Client: The target is a PIN domain-containing protein from Methanobacteriaceae: MIFIDSSFLISLLTENEKRNQHSVELSKNITEHRVINNLVLSETLNGIRRYNKRVDLNTIYELITQIFDIDYLGQEDYSEAVNRYNYYNGAINYSDCLILKNMEDRNINKILSYDTDFDKVKGIRRVY

My starting binder is a nanobody: EVQLVESGGGLVQAGGSLRLSCVASGISSLSLVMAWYRQPPGNERDWVATITVFITRYADSVKGRFTVSRDNAKNTLYLQMNSLEPEDTATYYCWDVLRGIWGQGTLVTVSS

Where does it sit?

Consultant: On a largely hydrophobic helical surface that includes target Leu12, Leu63 and Ile67, beside loops carrying Glu15, Asn52, Arg54 and Asp56. Numbering runs sequentially along each chain, without an antibody scheme. All structures and outcomes here are computed predictions about the interface, not measurements.

Client: In the binder's CDR2, Phe54 rests against target Leu12, Ser27, Arg34 and Ile67. True or false: Phe54→Gln changes binding very little.

Consultant: False; predicted binding deteriorates. No reliable pose emerges, so I can only infer that a polar amide replaces the hydrophobic ring poorly.

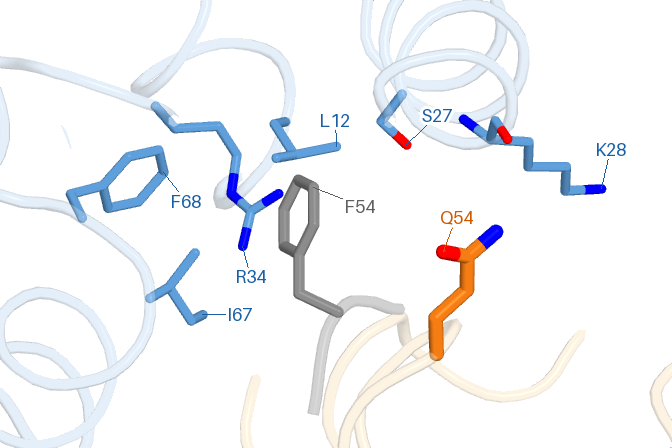
Phe54→Gln overlaid on the earlier pose, with the old side chain gray, the new one orange, and target residues including Leu12, Ser27 and Ile67 blue. Dashes in these pictures mark polar contacts in a single prediction; the text counts only contacts that most of the models share.

Client: Could Phe54→Leu, at that same patch, cost the binder some grip?

Consultant: Yes, the modelled grip loosens. The placement is again uncertain, but hydrophobicity alone seems insufficient.

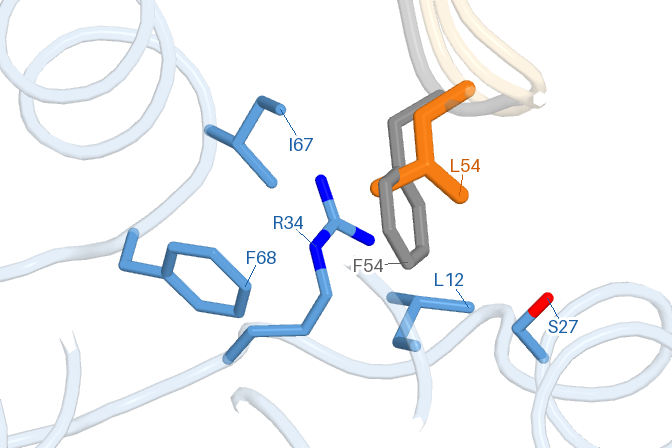
Phe54→Leu overlaid on the earlier pose, near target Leu12, Arg34 and Ile67.

Client: Suppose I say Phe54→His, offering that patch a different ring, would impair recognition. True?

Consultant: True, recognition is predicted to suffer. There is no trustworthy pose to inspect, though histidine may be too small and polar. The starting design remains the incumbent, our best so far.

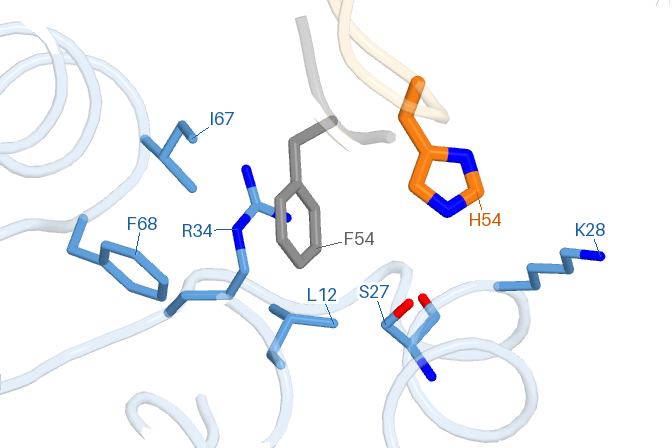
Phe54→His overlaid on the earlier pose, near target Ser27, Arg34 and Ile67.

Client: Binder Arg57 lies against target Gln66 and hydrogen-bonds to it. Does Arg57→Leu leave affinity intact?

Consultant: Predicted affinity actually increases, and this becomes the incumbent. Leucine still touches Gln66 without the hydrogen bond, while binder Phe54 gains target Ile30. A compact nonpolar side chain may suit this helix better than a long, charged one.

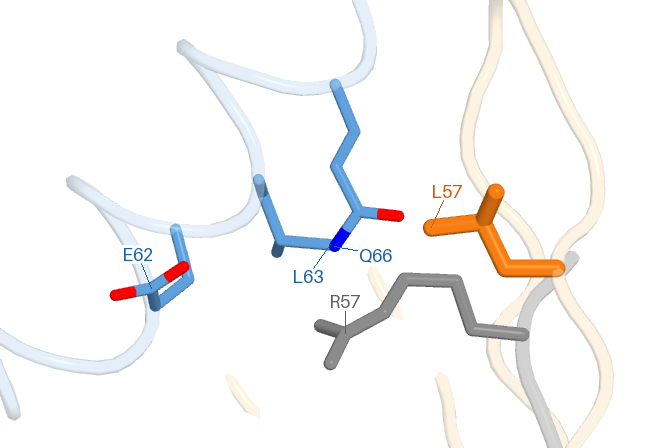
Arg57→Leu beside target Glu62, Leu63 and Gln66.

Client: With binder Phe54 now also reaching target Ile30, what is the impact of Phe54→Leu on binding strength?

Consultant: Computed strength decreases. Leucine keeps target Ser27 and Ile67 but loses Leu12, Ile30 and Arg34, suggesting that it takes the broad phenyl ring to span this patch.

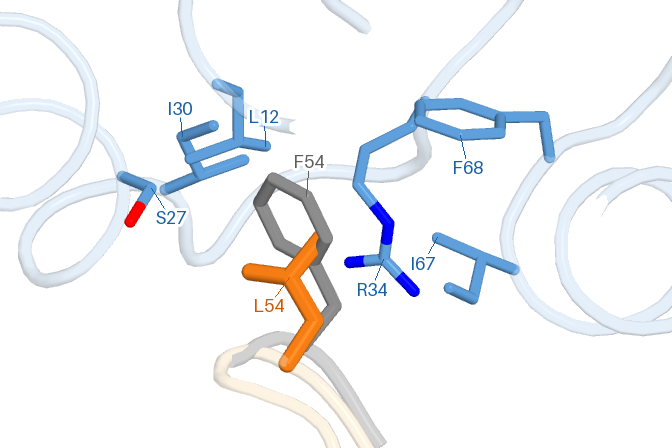
Phe54→Leu among target Leu12, Ser27, Ile30, Arg34 and Ile67.

Client: In CDR3, Leu98 touches target Leu13, and its backbone hydrogen-bonds to Asn52. True or false: against the incumbent, Leu98→Ile changes binding very little.

Consultant: False; predicted binding improves, and Ile98 is carried forward. It keeps the Asn52 bond and touches target Glu15 instead of Leu13. Elsewhere, binder Thr52 and Val53 meet target Leu63 and Lys28 respectively, and binder Trp95 hydrogen-bonds to target Asp56. Branching closer to the backbone may seat the whole loop better.

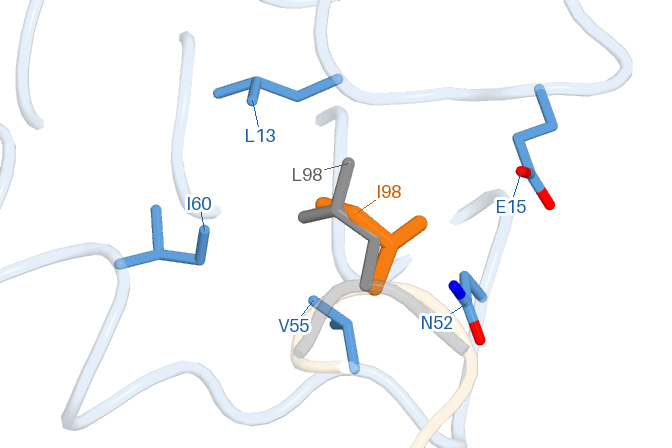
Leu98→Ile near target Leu13, Glu15 and Asn52.

Client: Binder Val97 nestles against target Thr59 and Ile60 and shares a backbone-to-backbone hydrogen bond with Asp56. Could Val97→Leu cost some grip?

Consultant: Yes, the predicted grip loosens sharply. Leucine still meets Thr59 and Ile60, but target Asp56 loses its bonds to both this backbone and binder Trp95, which now touches Thr59. The longer side chain probably pushes the loop out of register.

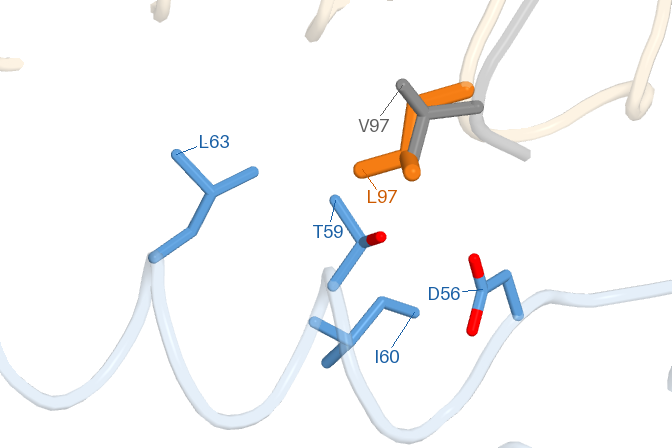
Val97→Leu beside target Asp56, Thr59 and Ile60.

Client: Binder Val53 contacts target Ser27 and Lys28. Is it true that Val53→Arg would impair recognition?

Consultant: True, modelled recognition is badly impaired. Arginine keeps both contacts and adds a hydrogen bond to Ser27, but binder Phe54 loses Ser27, and binder Ile98 and Arg99 stop packing against target Glu15. Accommodating the long side chain may shift the binder, costing more than the new bond earns.

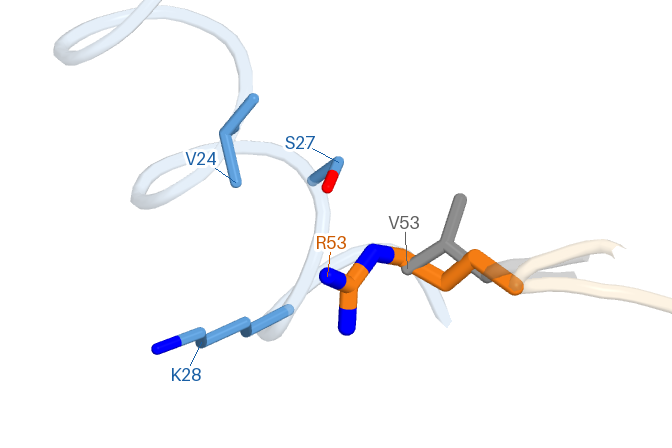
Val53→Arg near target Val24, Ser27 and Lys28.

Client: Binder Arg99 leans on target Glu15 and forms a salt bridge with it. Does Arg99→Thr leave affinity intact?

Consultant: No, predicted affinity drops steeply. Threonine only grazes target Glu15, Asn52 and Arg54. Binder Trp95 and Val97 also lose their bonds to target Asp56, and Val97 leaves Ile60, so the salt bridge likely helps anchor all of CDR3.

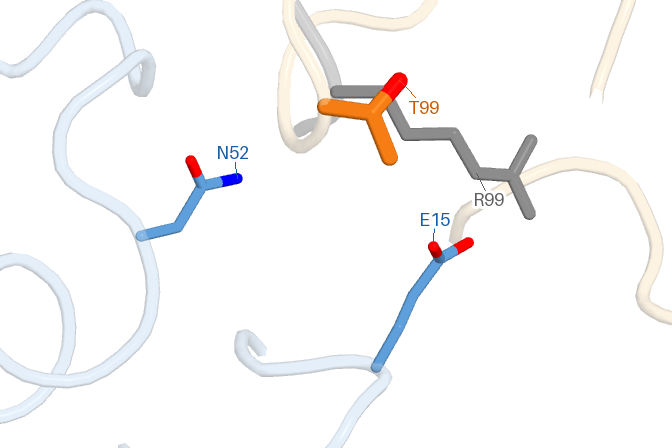
Arg99→Thr beside target Glu15 and Asn52.

Client: Back to binder Val97, by target Asp56, Thr59 and Ile60. How does Val97→Asn affect binding strength?

Consultant: It falls greatly in the prediction, with no dependable pose. Asparagine is close to valine in size, so its polarity or different branching may be at fault.

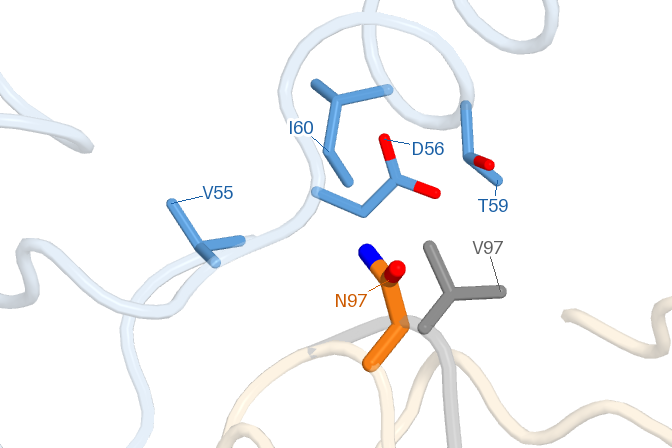
Val97→Asn among target Val55, Asp56, Thr59 and Ile60.

Client: Binder Gly100 just brushes target Arg54. True or false: Gly100→Lys changes binding very little.

Consultant: False; predicted binding deteriorates severely. The complex cannot be placed with confidence, though added bulk and a positive charge near Arg54 are plausible causes.

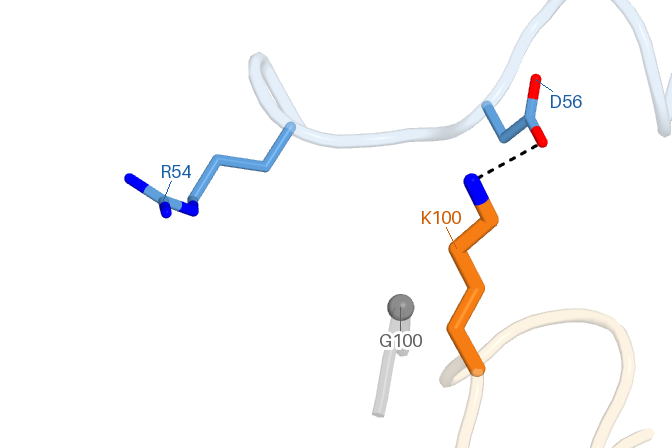
Gly100→Lys near target Arg54 and Asp56.

Client: Could Val97→Trp, where the binder's valine meets target Thr59 and Ile60, cost some grip?

Consultant: Yes, the expected grip is far looser, and the pose is unresolved. Together with the leucine and asparagine rounds, this suggests a snug space suited to a small, branched, nonpolar residue.

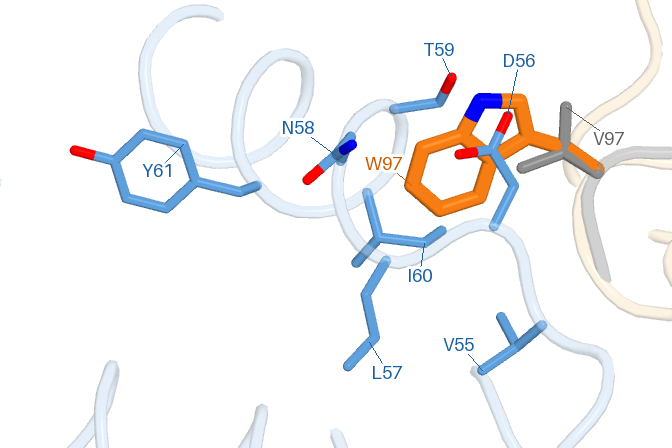
Val97→Trp overlaid on the earlier pose, near target Asp56, Thr59 and Ile60.

Client: Binder Thr52 sits against target Leu63. Thr52→Ser would impair recognition: true?

Consultant: Not true; recognition is predicted to improve, and Ser52 joins Leu57 and Ile98 in the incumbent. Serine keeps target Leu63, which binder Val33 and Ile55 now also reach, although binder Val53 loses target Lys28 and binder Phe54 loses Leu12. Dropping a methyl group may let the neighbours close around Leu63.

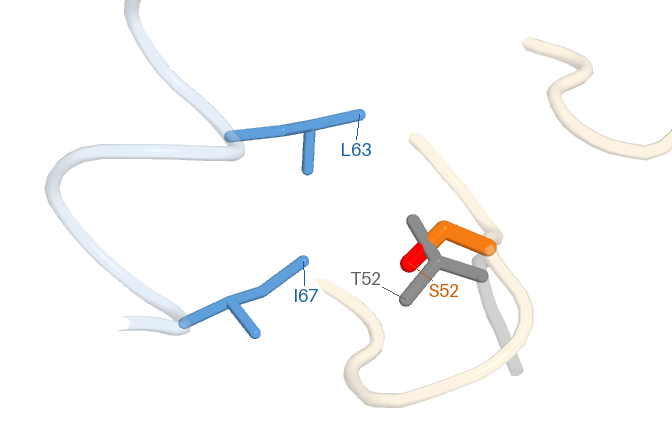
Thr52→Ser beside target Leu63 and Ile67.

Client: In this incumbent, the backbone of binder Gly100 hydrogen-bonds to target Arg54. Does Gly100→Tyr leave affinity intact?

Consultant: No, computed affinity drops. Tyrosine lies across target Arg54, Val55 and Asp56, but the backbone bonds from binder positions 99 and 100 to Arg54 disappear. Glycine may allow a close approach that neither tyrosine nor lysine permits.

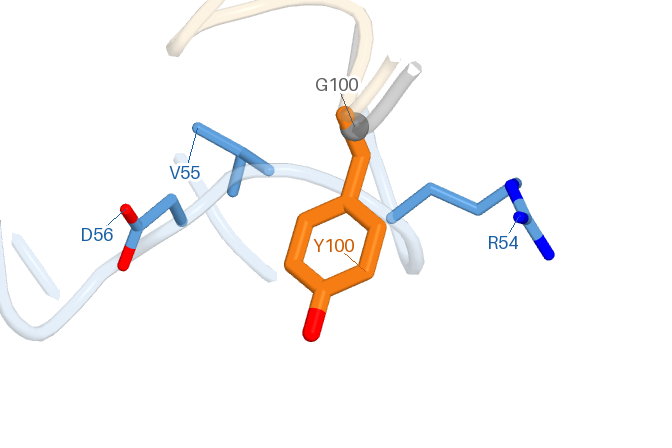
Gly100→Tyr near target Arg54, Val55 and Asp56.

Client: Binder Ile98 touches target Glu15 and bonds through its backbone to Asn52. What does Ile98→Asp do to binding strength?

Consultant: Predicted strength decreases a great deal. Aspartate makes only glancing contacts, and binder Arg99 stops packing against target Glu15, although binder Ser29 gains a hydrogen bond there. A carboxylate is probably unwelcome so near Glu15 and the target's nonpolar Leu13, Val55 and Ile60.

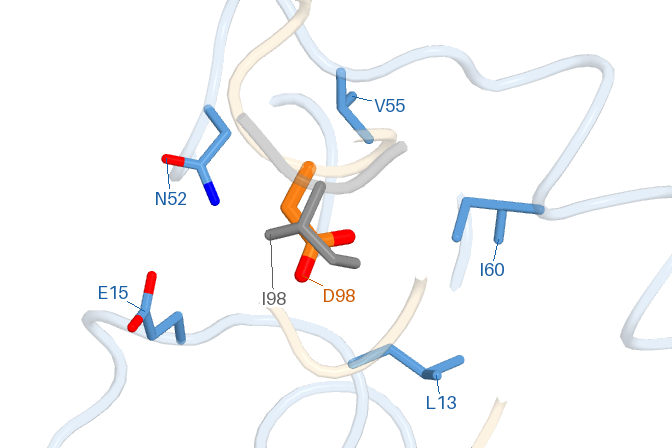
Ile98→Asp among target Leu13, Glu15, Asn52, Val55 and Ile60.

Client: In CDR1, Ser31 scarcely reaches target Glu15. True or false: Ser31→Asn changes binding very little.

Consultant: False; modelled binding deteriorates. Asparagine hardly reaches Glu15 either, so its own contacts offer no explanation. The cost may be indirect: binder Ile98 and Arg99 lose their packing on Glu15, and Ile98 trades its backbone bond to target Asn52 for one to Val55.

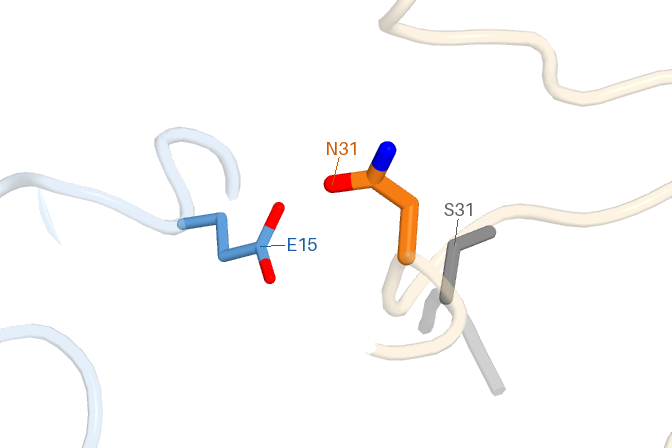
Ser31→Asn beside target Glu15.

Client: Binder Ile101 makes only faint contact with target Arg54. Could Ile101→Asp cost some grip?

Consultant: No, the predicted grip stays about as before. Aspartate forms a salt bridge with Arg54, but the cost of pulling water from both charges may cancel the gain. The incumbent keeps Ile101.

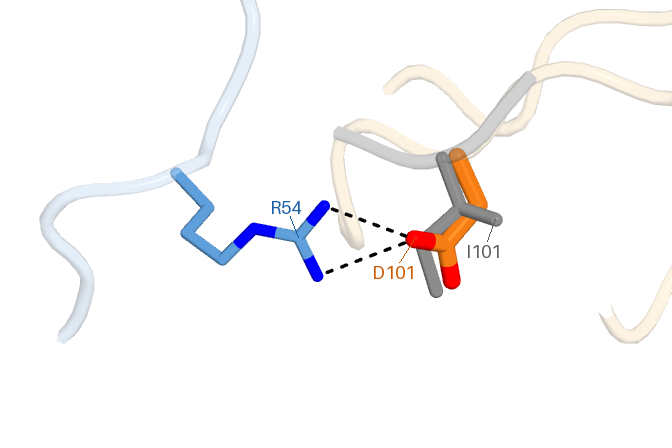
Ile101→Asp beside target Arg54.

Client: Take binder Ile98 again, next to target Glu15 and Asn52. Is it true that Ile98→Phe would impair recognition?

Consultant: True, predicted recognition is impaired. Phenylalanine contacts target Leu13, Ile48, Asn52, Val55 and Ile60, and its backbone bonds to Val55 instead of Asn52. However, binder Arg99 loses its packing on target Glu15 and its backbone bond to Arg54. Fitting the ring in seems to disturb that neighbour.

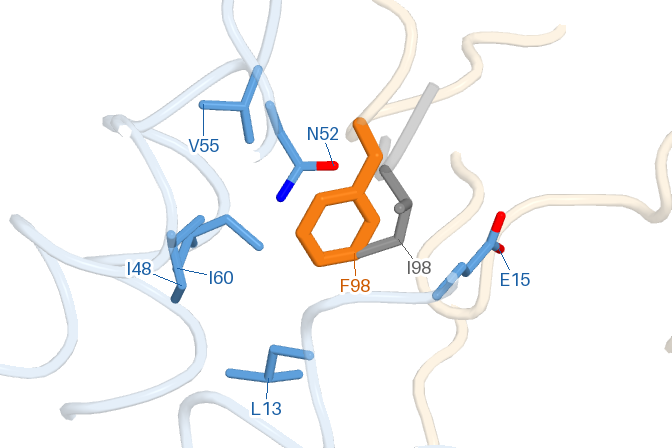
Ile98→Phe among target Leu13, Glu15, Ile48, Asn52, Val55 and Ile60.

Client: Which design comes out best overall?

Consultant: The one carrying Thr52→Ser + Arg57→Leu + Leu98→Ile. It is predicted to bind far better than the start, with a confidently modelled interface: EVQLVESGGGLVQAGGSLRLSCVASGISSLSLVMAWYRQPPGNERDWVATISVFITLYADSVKGRFTVSRDNAKNTLYLQMNSLEPEDTATYYCWDVIRGIWGQGTLVTVSS

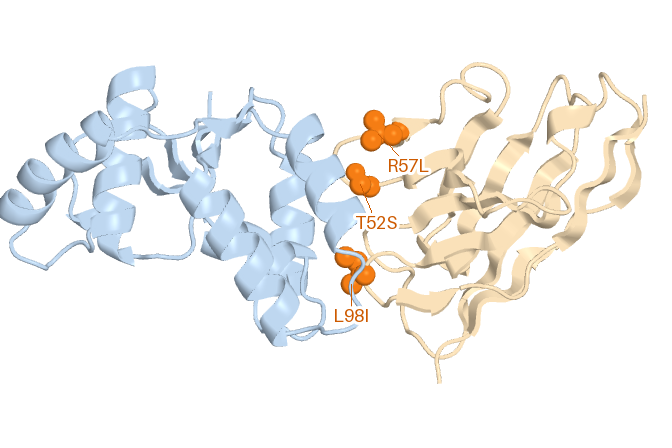
The whole final complex, target pale blue and binder pale orange, with binder Ser52, Leu57 and Ile98 as orange spheres.

Client: So what does this target want from a binder?

Consultant: The predictions favor a mostly nonpolar CDR2 against the helices. Binder position 54 prefers phenylalanine, spanning target Ser27, Ile30, Arg34 and Ile67. A small Ser52 and hydrophobic Ile55 and Leu57 gather around target Leu63, helped by binder Val33 and Thr50.

In CDR3, they favor side chains that preserve the loop's hydrogen bonds: valine at 97, which joins Trp95 in bonding to target Asp56; isoleucine at 98, by target Asn52; and glycine at 100, by target Arg54. Binder Arg99 supplies the salt bridge to target Glu15.

They argue against larger or polar residues at binder positions 97 and 98, bulk at 100, arginine at 53 and asparagine at 31. Judge each substitution by the whole interface, since a new hydrogen bond or extra packing can still lower predicted affinity when existing contacts give way.